Biochemist: Our target is an anti-sigma factor antagonist from Streptomycetaceae, possibly just one domain of it. Where does the binder sit?

Structural biologist: Against the target's helices and neighbouring loops, on a surface that mixes hydrophobic and polar side chains. Every structure and binding effect we discuss is computed, not measured.

Biochemist: The target sequence is MRQAPGAVVLALDGELDHDTAGPLRAALDEEISAGSGRLVVDCSSLRFCDSTGLNVLLRARLAALDAGGSLELAGLRPPVVRMFEITGAHAVFRVHSDLDEALAQPPHER

The starting design, a 78-residue minibinder, is SFFSEKFKEELKKLLEAAKKKAEEYAKKGDEILANLYDAFVQIFATGGEKVVEELGLKSIEDVKEYIEKAVEEVKKLQ

Here is the predicted structure of the unmutated complex.
Amino acid sequence: MRQAPGAVVLALDGELDHDTAGPLRAALDEEISAGSGRLVVDCSSLRFCDSTGLNVLLRARLAALDAGGSLELAGLRPPVVRMFEITGAHAVFRVHSDLDEALAQPPHER
Amino acid sequence: SFFSEKFKEELKKLLEAAKKKAEEYAKKGDEILANLYDAFVQIFATGGEKVVEELGLKSIEDVKEYIEKAVEEVKKLQ
């Protein structure tokens, strides 16, 4: 987990599915409960995401919004972006082309 | 906008049916399809009009067809 001005960054690596989603769910829940505000999930090293992984991200996005924060994505790659496109998830997430672009975005004000 | 109160009510009914599909697939042990239906429920319930517009959908039948096509595409991957 990395931190930058105005955002907490969670980097994914490998696969996000039923077997691997638990640690991400726990990390997101912790950051949302701590009131971290803006969360950015860096997906640039994510090679696979099924519908279970997508559900973890969708539920975390809703929880972050309910807590007054946000959850954004960065660096979706073609194999993973296809699942987002098939479901329409790309229409509900704010997705940046890479982490640097996401972090260039001004943080939300307190 | 395209999205009358009748459309919103019909979307709610469609999402209730999708929830039932998710439950049916979960009972069969098909986690991938169960979670796919659940993902659609979350996407359309939280994104609503924005998602429908972004996907270029103009009617409840378009939304239903979109979901069914996505389900069939995922079935091919299994």

How do they meet?

Structural biologist: The binder's second helix runs past the target's Ser51, Thr52, Asn55, Leu58 and Arg59. Its third and fourth helices meet the target's stretch from Glu85 to Ala91. Each trial makes substitutions in the working design, the best binder so far.

Biochemist: How would you rate Asp38 to His, Gln42 to Glu and Ala70 to Leu?

Structural biologist: Very harmful, by prediction, with no reliable bound structure. Gln42 originally hydrogen-bonds to the target's Asn55 and rests on its Leu58 and Arg59, while Asp38 grazes that area and Ala70 meets the target's Ile86. A charge beside leucine or extra bulk at position 70 could be responsible, but the effects can't be separated.

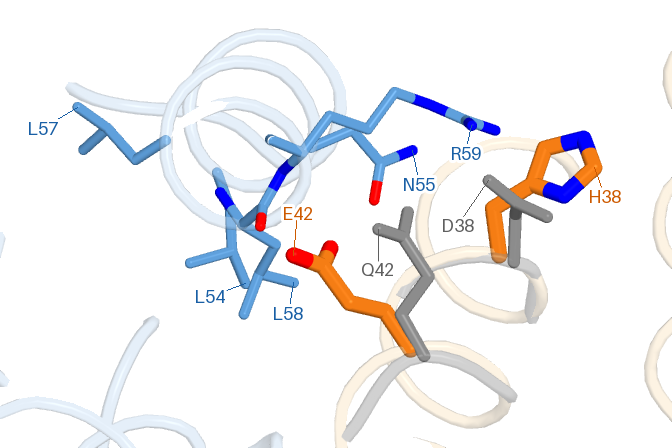
Gln42 to Glu and Asp38 to His, overlaid on the earlier pose near target Asn55, Leu58 and Arg59, with old side chains gray, new ones orange and target residues blue. Here and below, any dashes link polar atoms that lie close in one sampled model; the description keeps to bonds found in a majority of the models.

Biochemist: Is the binder worse after Leu36 to Phe, Ala39 to Lys and Thr46 to Ser?

Structural biologist: Yes, it is predicted to bind far worse, and no convincing complex emerges. All three original residues touch the target lightly, Ala39 at Leu54, Asn55 and Leu58. A long, charged lysine may not fit there, though the other substitutions could contribute.

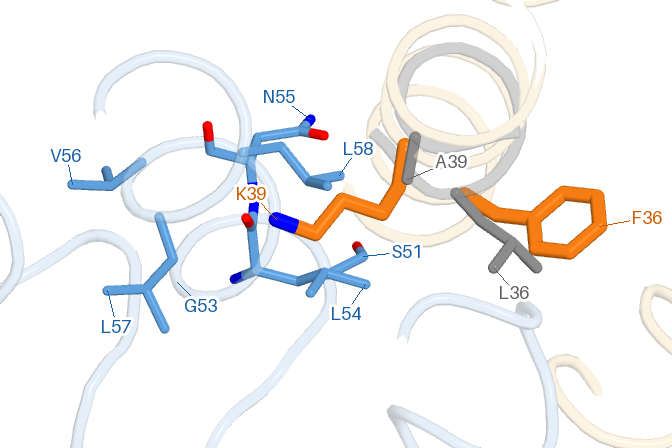
Ala39 to Lys and Leu36 to Phe, overlaid on the earlier pose near target Ser51, Leu54, Asn55 and Leu58.

Biochemist: If I dropped the trial with Glu31 to Asp and Phe40 to Asn, would I miss a better binder?

Structural biologist: No, predicted binding is about the same. Asp31 loses glutamate's faint contacts, and Asn40 only grazes the target's Thr87, where phenylalanine packs. New contacts elsewhere, including binder Val74 against target Met83, may compensate. The starting design stays.

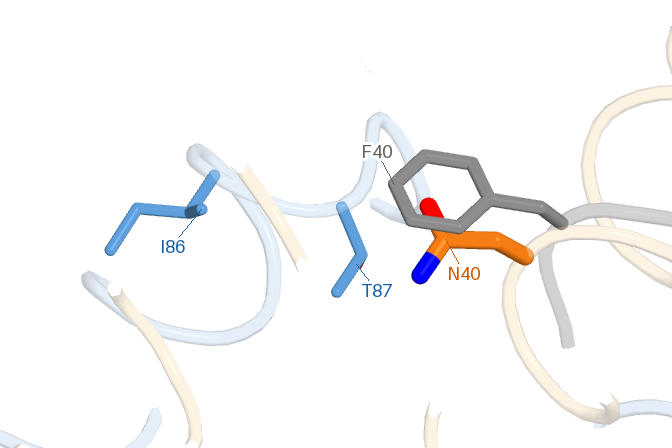
Phe40 to Asn beside target Ile86 and Thr87.

Biochemist: Suppose the working design acquires Leu36 to Tyr, Gln42 to Leu and Ile43 to Tyr. Which way does binding move?

Structural biologist: Sharply downward in the prediction, leaving no dependable pose. Ile43 normally nestles among the target's Leu58, Thr87, Gly88 and Ala89. I suspect tyrosine is too large for that spot, but this trial doesn't isolate it.

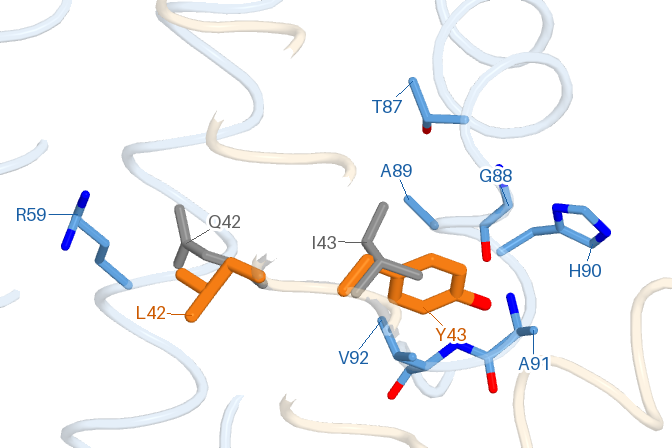
Ile43 to Tyr and Gln42 to Leu, overlaid on the earlier pose near target Arg59, Thr87, Gly88 and Ala89.

Biochemist: Do Asp38 to Gln, Gln42 to Gly and Tyr66 to Met compromise binding?

Structural biologist: No, they are predicted to match the working design, which stays. Gln38 remains a light contact, Gly42 gives up the hydrogen bond to target Asn55, and Met66 loses tyrosine's bonds to the target backbone at Glu85 and Ile86. Those bonds seem dispensable, although new packing on the target's Leu62 and Val92 may offset their loss.

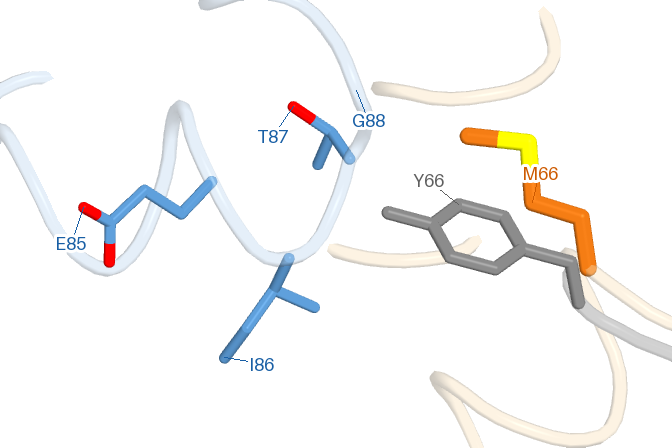
Tyr66 to Met beside target Glu85, Ile86, Thr87 and Gly88.

Biochemist: Should I worry about Glu16 to Ala with Glu31 to Val?

Structural biologist: No, they seem to leave predicted binding alone. Position 16 has no lasting contact either way, and Val31 only brushes the target's His18 and Thr52, much as glutamate does. Neither is kept.

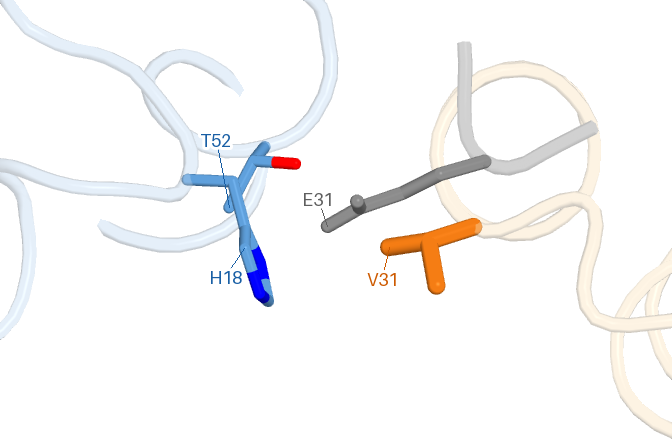
Glu31 to Val beside target His18 and Thr52.

Biochemist: What is your rating for Phe40 to Tyr with Glu73 to Ile?

Structural biologist: Strongly harmful, the prediction says, and the binder finds no secure position. Phe40 originally packs on target Thr87, and Glu73 skims target Ile86. Tyrosine's added hydroxyl may be hard to accommodate, or losing glutamate may matter. The old contacts don't settle it.

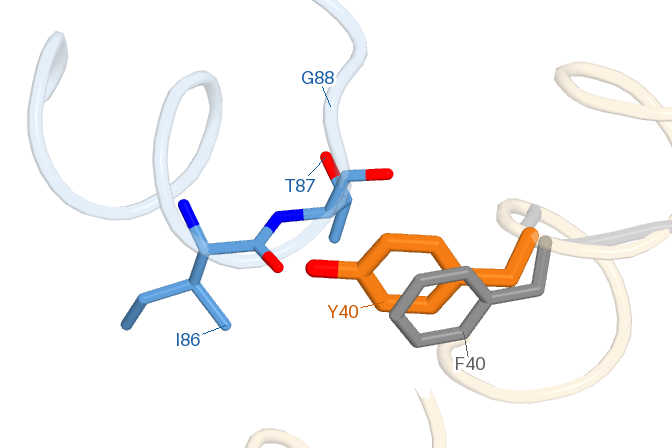
Phe40 to Tyr, overlaid on the earlier pose near target Ile86, Thr87 and Gly88.

Biochemist: Does Ile32 to Lys leave us with a worse binder?

Structural biologist: No, it is predicted to bind better, and it enters the working design. Lysine keeps the backbone hydrogen bond to target Ser51 but loses isoleucine's packing on target Asp50. A positive charge plausibly suits that acidic neighbour, though no salt bridge appears. Elsewhere, binder Ala39 and Ile43 gain packing on target Leu54 and Val92, binder Gln78 bonds to Ser51's backbone, and Gln42 loses its bond to Asn55.

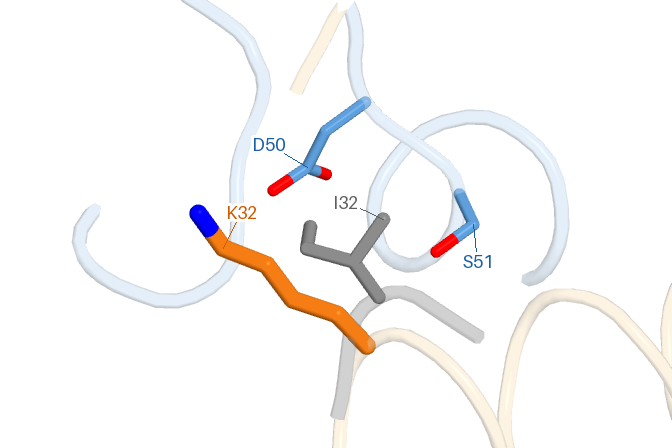
Ile32 to Lys beside target Asp50 and Ser51.

Biochemist: Would skipping Ala39 to Asp with Tyr66 to Phe cost us a better binder?

Structural biologist: No, predicted binding falls steeply, with no trustworthy complex. Ala39 in the working design packs on target Leu54 and bonds through its backbone to target Asn55, a snug place for a carboxylate. Phenylalanine also lacks the hydroxyl with which Tyr66 can bond to the target's Ile86 backbone. This pair alone can't assign blame.

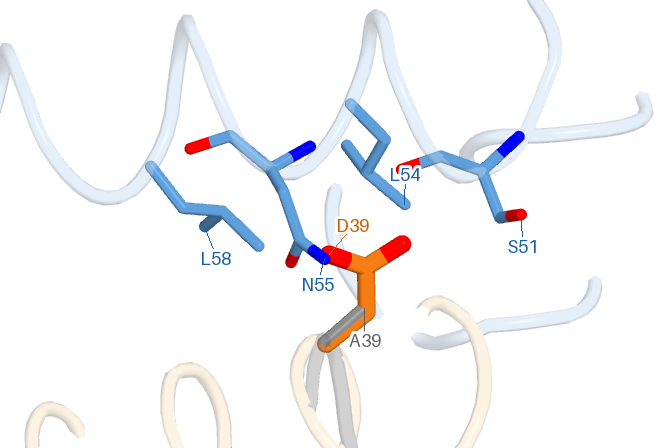
Ala39 to Asp, overlaid on the earlier pose near target Ser51, Leu54, Asn55 and Leu58.

Biochemist: If we introduce Glu31 to Val, Gln42 to Leu and Glu65 to Ala, where does binding go?

Structural biologist: Upward, by prediction, so all three join the working design. Val31 packs on target His18, where glutamate has no stable contact. Leu42 lies on the target's Leu58 and Arg59, whereas glutamine meets Leu58 and Leu62. Position 65 stays clear of the target. Better hydrophobic packing is a reasonable inference, but the credit belongs to the set.

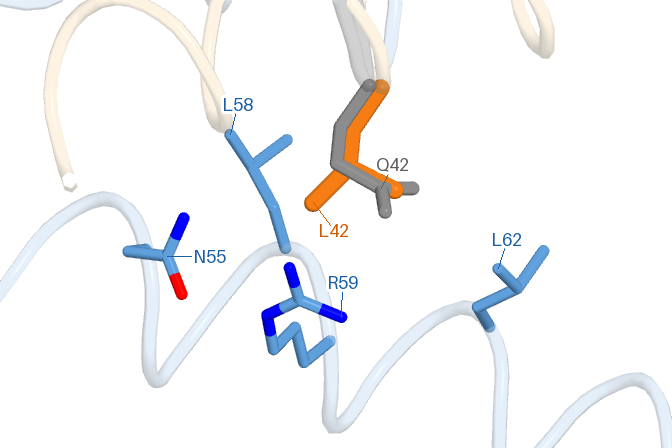
Gln42 to Leu beside target Asn55, Leu58, Arg59 and Leu62.

Biochemist: Is binding compromised by Ile43 to Ser with Glu73 to Pro?

Structural biologist: Yes, the prediction is weaker. Ser43 bonds to the target backbone at Thr87 and Ala89, but abandons isoleucine's packing on Leu58, Gly88, Ala89 and Val92. Pro73 loses glutamate's salt bridge to target Arg82 and its packing on Ile86, and proline can distort a helix. The new hydrogen bonds apparently don't repay those combined losses.

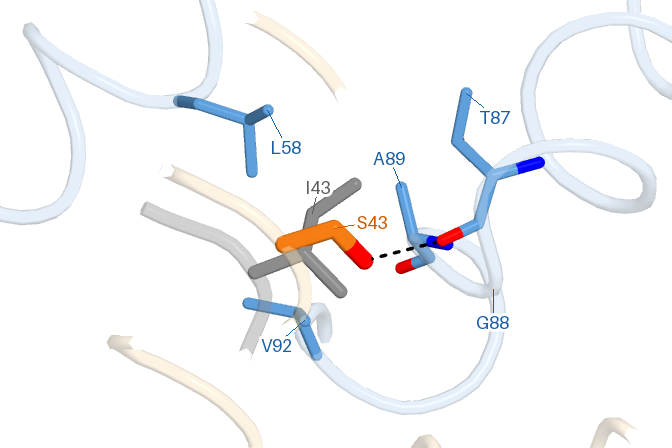
Ile43 to Ser beside target Leu58, Thr87, Gly88, Ala89 and Val92.

Biochemist: Is Leu42 to Phe cause for concern?

Structural biologist: Yes, binding is predicted to worsen. The ring keeps leucine's contacts with the target's Leu58 and Arg59 and adds Leu62, so the contacts don't explain the decline. Perhaps a flat, rigid ring fits this surface less comfortably than a branched chain.

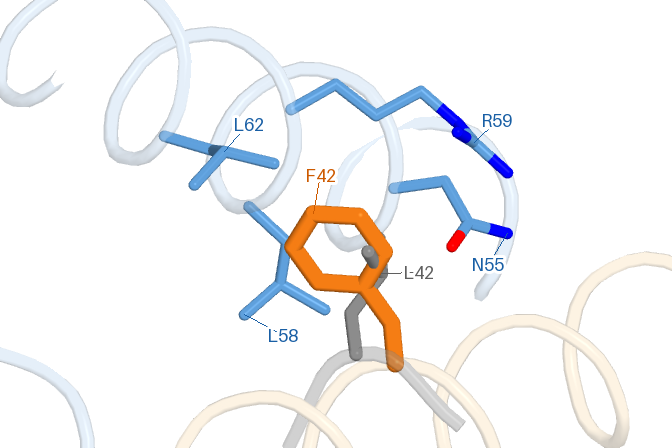
Leu42 to Phe beside target Asn55, Leu58, Arg59 and Leu62.

Biochemist: How do you rate Val74 to Ile?

Structural biologist: Neutral, as predicted, so valine stays. Isoleucine keeps the packing on target Met83 and reaches target Ile86, but binder Ala70 and Glu73 lose their hold on that same residue. It looks like an even exchange.

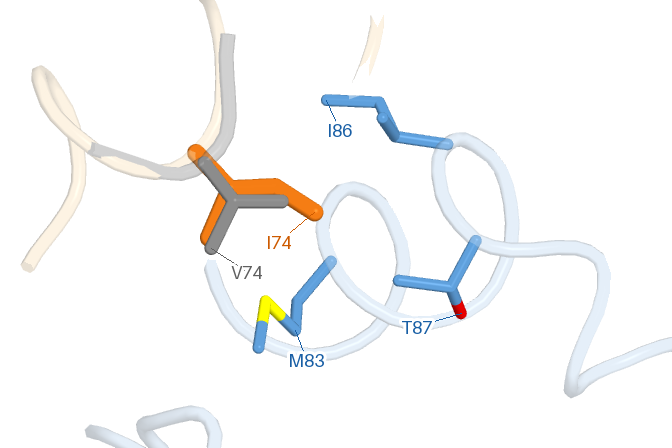
Val74 to Ile beside target Met83, Ile86 and Thr87.

Biochemist: Is the binder any worse with Asn35 to Gln?

Structural biologist: No, it is expected to bind about the same, and we keep asparagine. Both amides pack on the target's Ser51 and Thr52, with a backbone bond to Asn55. The longer glutamine swaps a hydrogen bond to Thr52 for another to Asn55, so this polar patch seems to accept either.

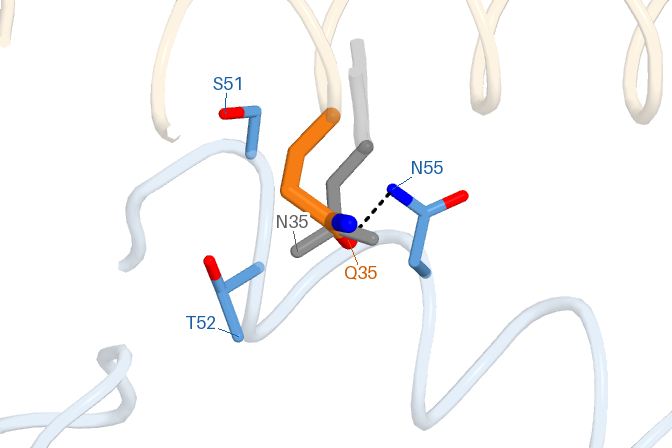
Asn35 to Gln beside target Ser51, Thr52 and Asn55.

Biochemist: Would I lose a better binder by leaving out Leu36 to Trp, Tyr66 to Leu and Ala70 to Ser?

Structural biologist: No, computed binding declines a great deal. Leu36 packs only on target Ser51, while tryptophan also reaches Asp50, Met83 and Thr87. Meanwhile binder Val74 loses Met83 and binder Gln78 loses Ser51, suggesting that the ring crowds them out. Leu66 also surrenders tyrosine's bonds and most of its packing, although Ser70 adds a bond to the target's Ile86 backbone. No single cause is established.

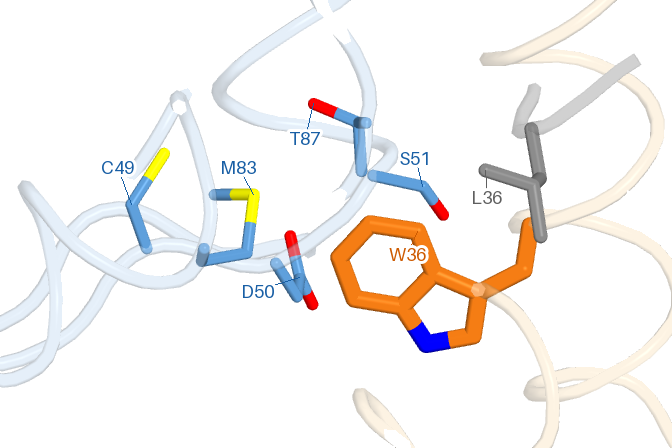
Leu36 to Trp beside target Asp50, Ser51, Met83 and Thr87.

Biochemist: Imagine the working design takes on Leu42 to Lys. Which direction does binding go?

Structural biologist: Far downward, in the prediction, and the pose shifts. Lysine leaves the target's Leu58 and Arg59 for Ser51 and Asn55. Binder Lys32 loses its bond to Ser51, and binder Asn35 slides from Thr52 toward Asp50. A positive charge is probably unwelcome between a leucine and an arginine.

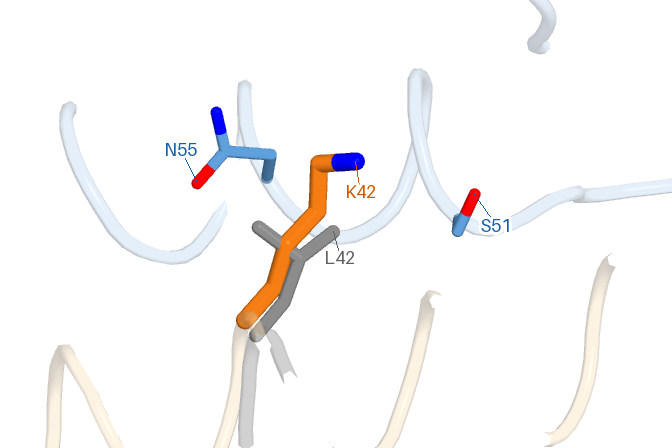
Leu42 to Lys near target Ser51 and Asn55, with the old binder overlaid on the new pose.

Biochemist: Do Leu42 to Ile and Tyr66 to Phe compromise binding?

Structural biologist: No, they are a predicted improvement, and both enter the working design. Ile42 keeps the target's Leu58 and Arg59 and adds Leu62, as phenylalanine does, but with a compact aliphatic shape. Phe66 trades tyrosine's backbone bonds and Ile86 contact for packing on target Thr87 and Gly88. Binder Asp38 also gains a bond to Asn55, and binder Thr46 meets Leu62, while Ala39 loosens from Leu54. Either substitution, or both, could account for the gain.

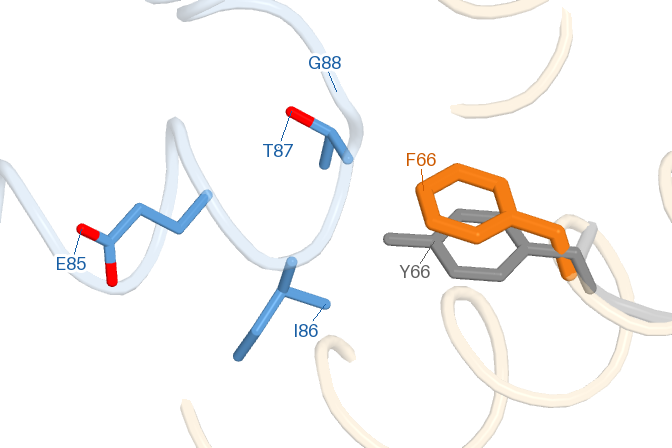
Tyr66 to Phe beside target Glu85, Ile86, Thr87 and Gly88.

Biochemist: Should Ala39 to Asp with Gly47 to Ala worry me?

Structural biologist: Yes, binding is predicted to worsen greatly, with no credible pose. Gly47 has no steady contact with the target, while Ala39 lightly touches its Leu54, Asn55 and Leu58. Aspartate is the likelier cause, since it also appears in the earlier unfavorable pair.

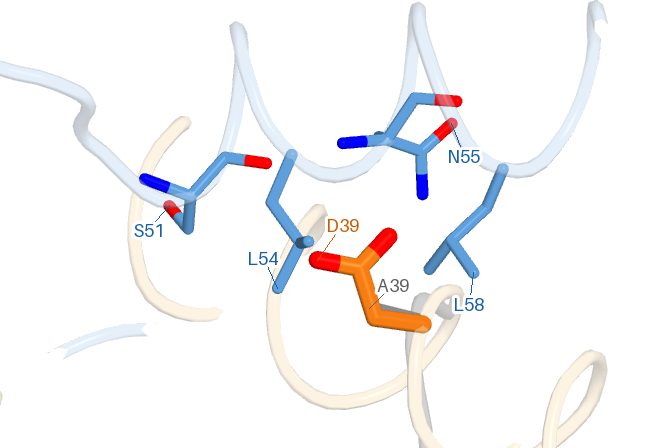
Ala39 to Asp, overlaid on the earlier pose beside target Leu54, Asn55 and Leu58.

Biochemist: And how would you rate Ala39 to Asp alone?

Structural biologist: Severely harmful, by prediction, again without a settled complex. So this substitution is enough by itself. Alanine's light contacts probably conceal a tight space, where a larger, charged group would be buried against the target's Leu54 and Leu58.

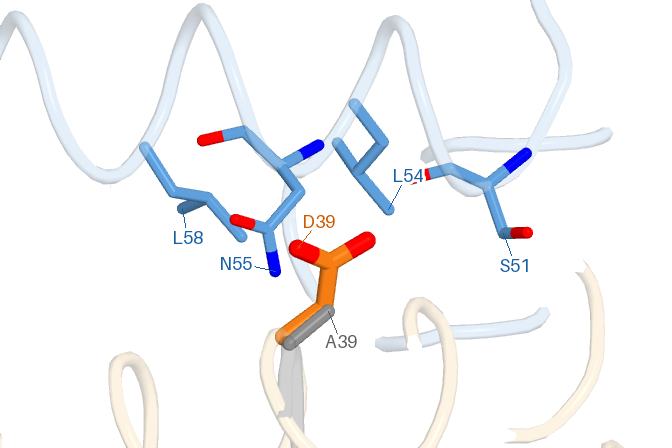
Ala39 to Asp alone, overlaid on the earlier pose near target Ser51, Leu54, Asn55 and Leu58.

Biochemist: Which design comes out best overall?

Structural biologist: The one carrying Glu31 to Val, Ile32 to Lys, Gln42 to Ile, Glu65 to Ala and Tyr66 to Phe. It is predicted to bind far better than the start, with a confidently modelled interface.

Its sequence is SFFSEKFKEELKKLLEAAKKKAEEYAKKGDVKLANLYDAFVIIFATGGEKVVEELGLKSIEDVKAFIEKAVEEVKKLQ

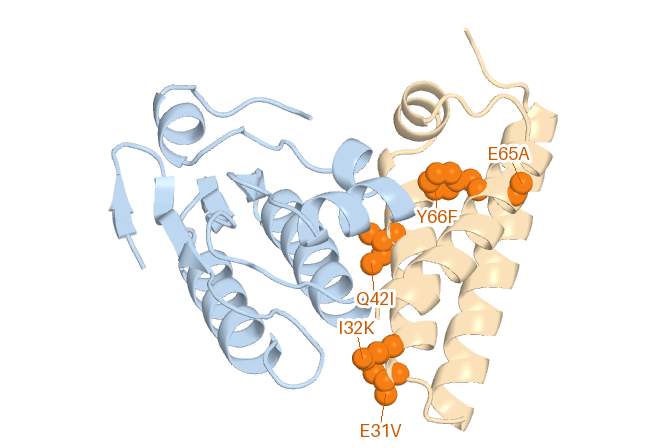
The whole final complex, with the target pale blue, the binder pale orange and side chains that differ from the start as orange spheres.

Biochemist: What does this target want from a binder?

Structural biologist: The predictions favor a hydrophobic centre with polar edges. Binder Ile42 covers the target's Leu58, Arg59 and Leu62, and Ile43 sits among Leu58, Thr87 to Ala89 and Val92. Branched aliphatic side chains suit both, though position 43 is only varied alongside other substitutions. Binder Phe66, Ala70 and Val74 cover the target's Met83 and Ile86 to Gly88, with isoleucine equally acceptable at 74.

At the edges, they favor lysine at binder position 32, near target Asp50, and an amide at 35 for Ser51, Thr52 and Asn55. In the final model, binder Val31 rests on target His18, Gln78 bonds to target Ser51, and Asp38 and Glu54 form salt bridges with the target's Arg59 and Arg110.

They favor keeping alanine at binder position 39, and argue most clearly against aspartate there and lysine or phenylalanine at 42. Aromatics at 36, tyrosine at 40 or 43, serine at 43 and proline at 73 are suspect too, but only as parts of combinations predicted to bind worse.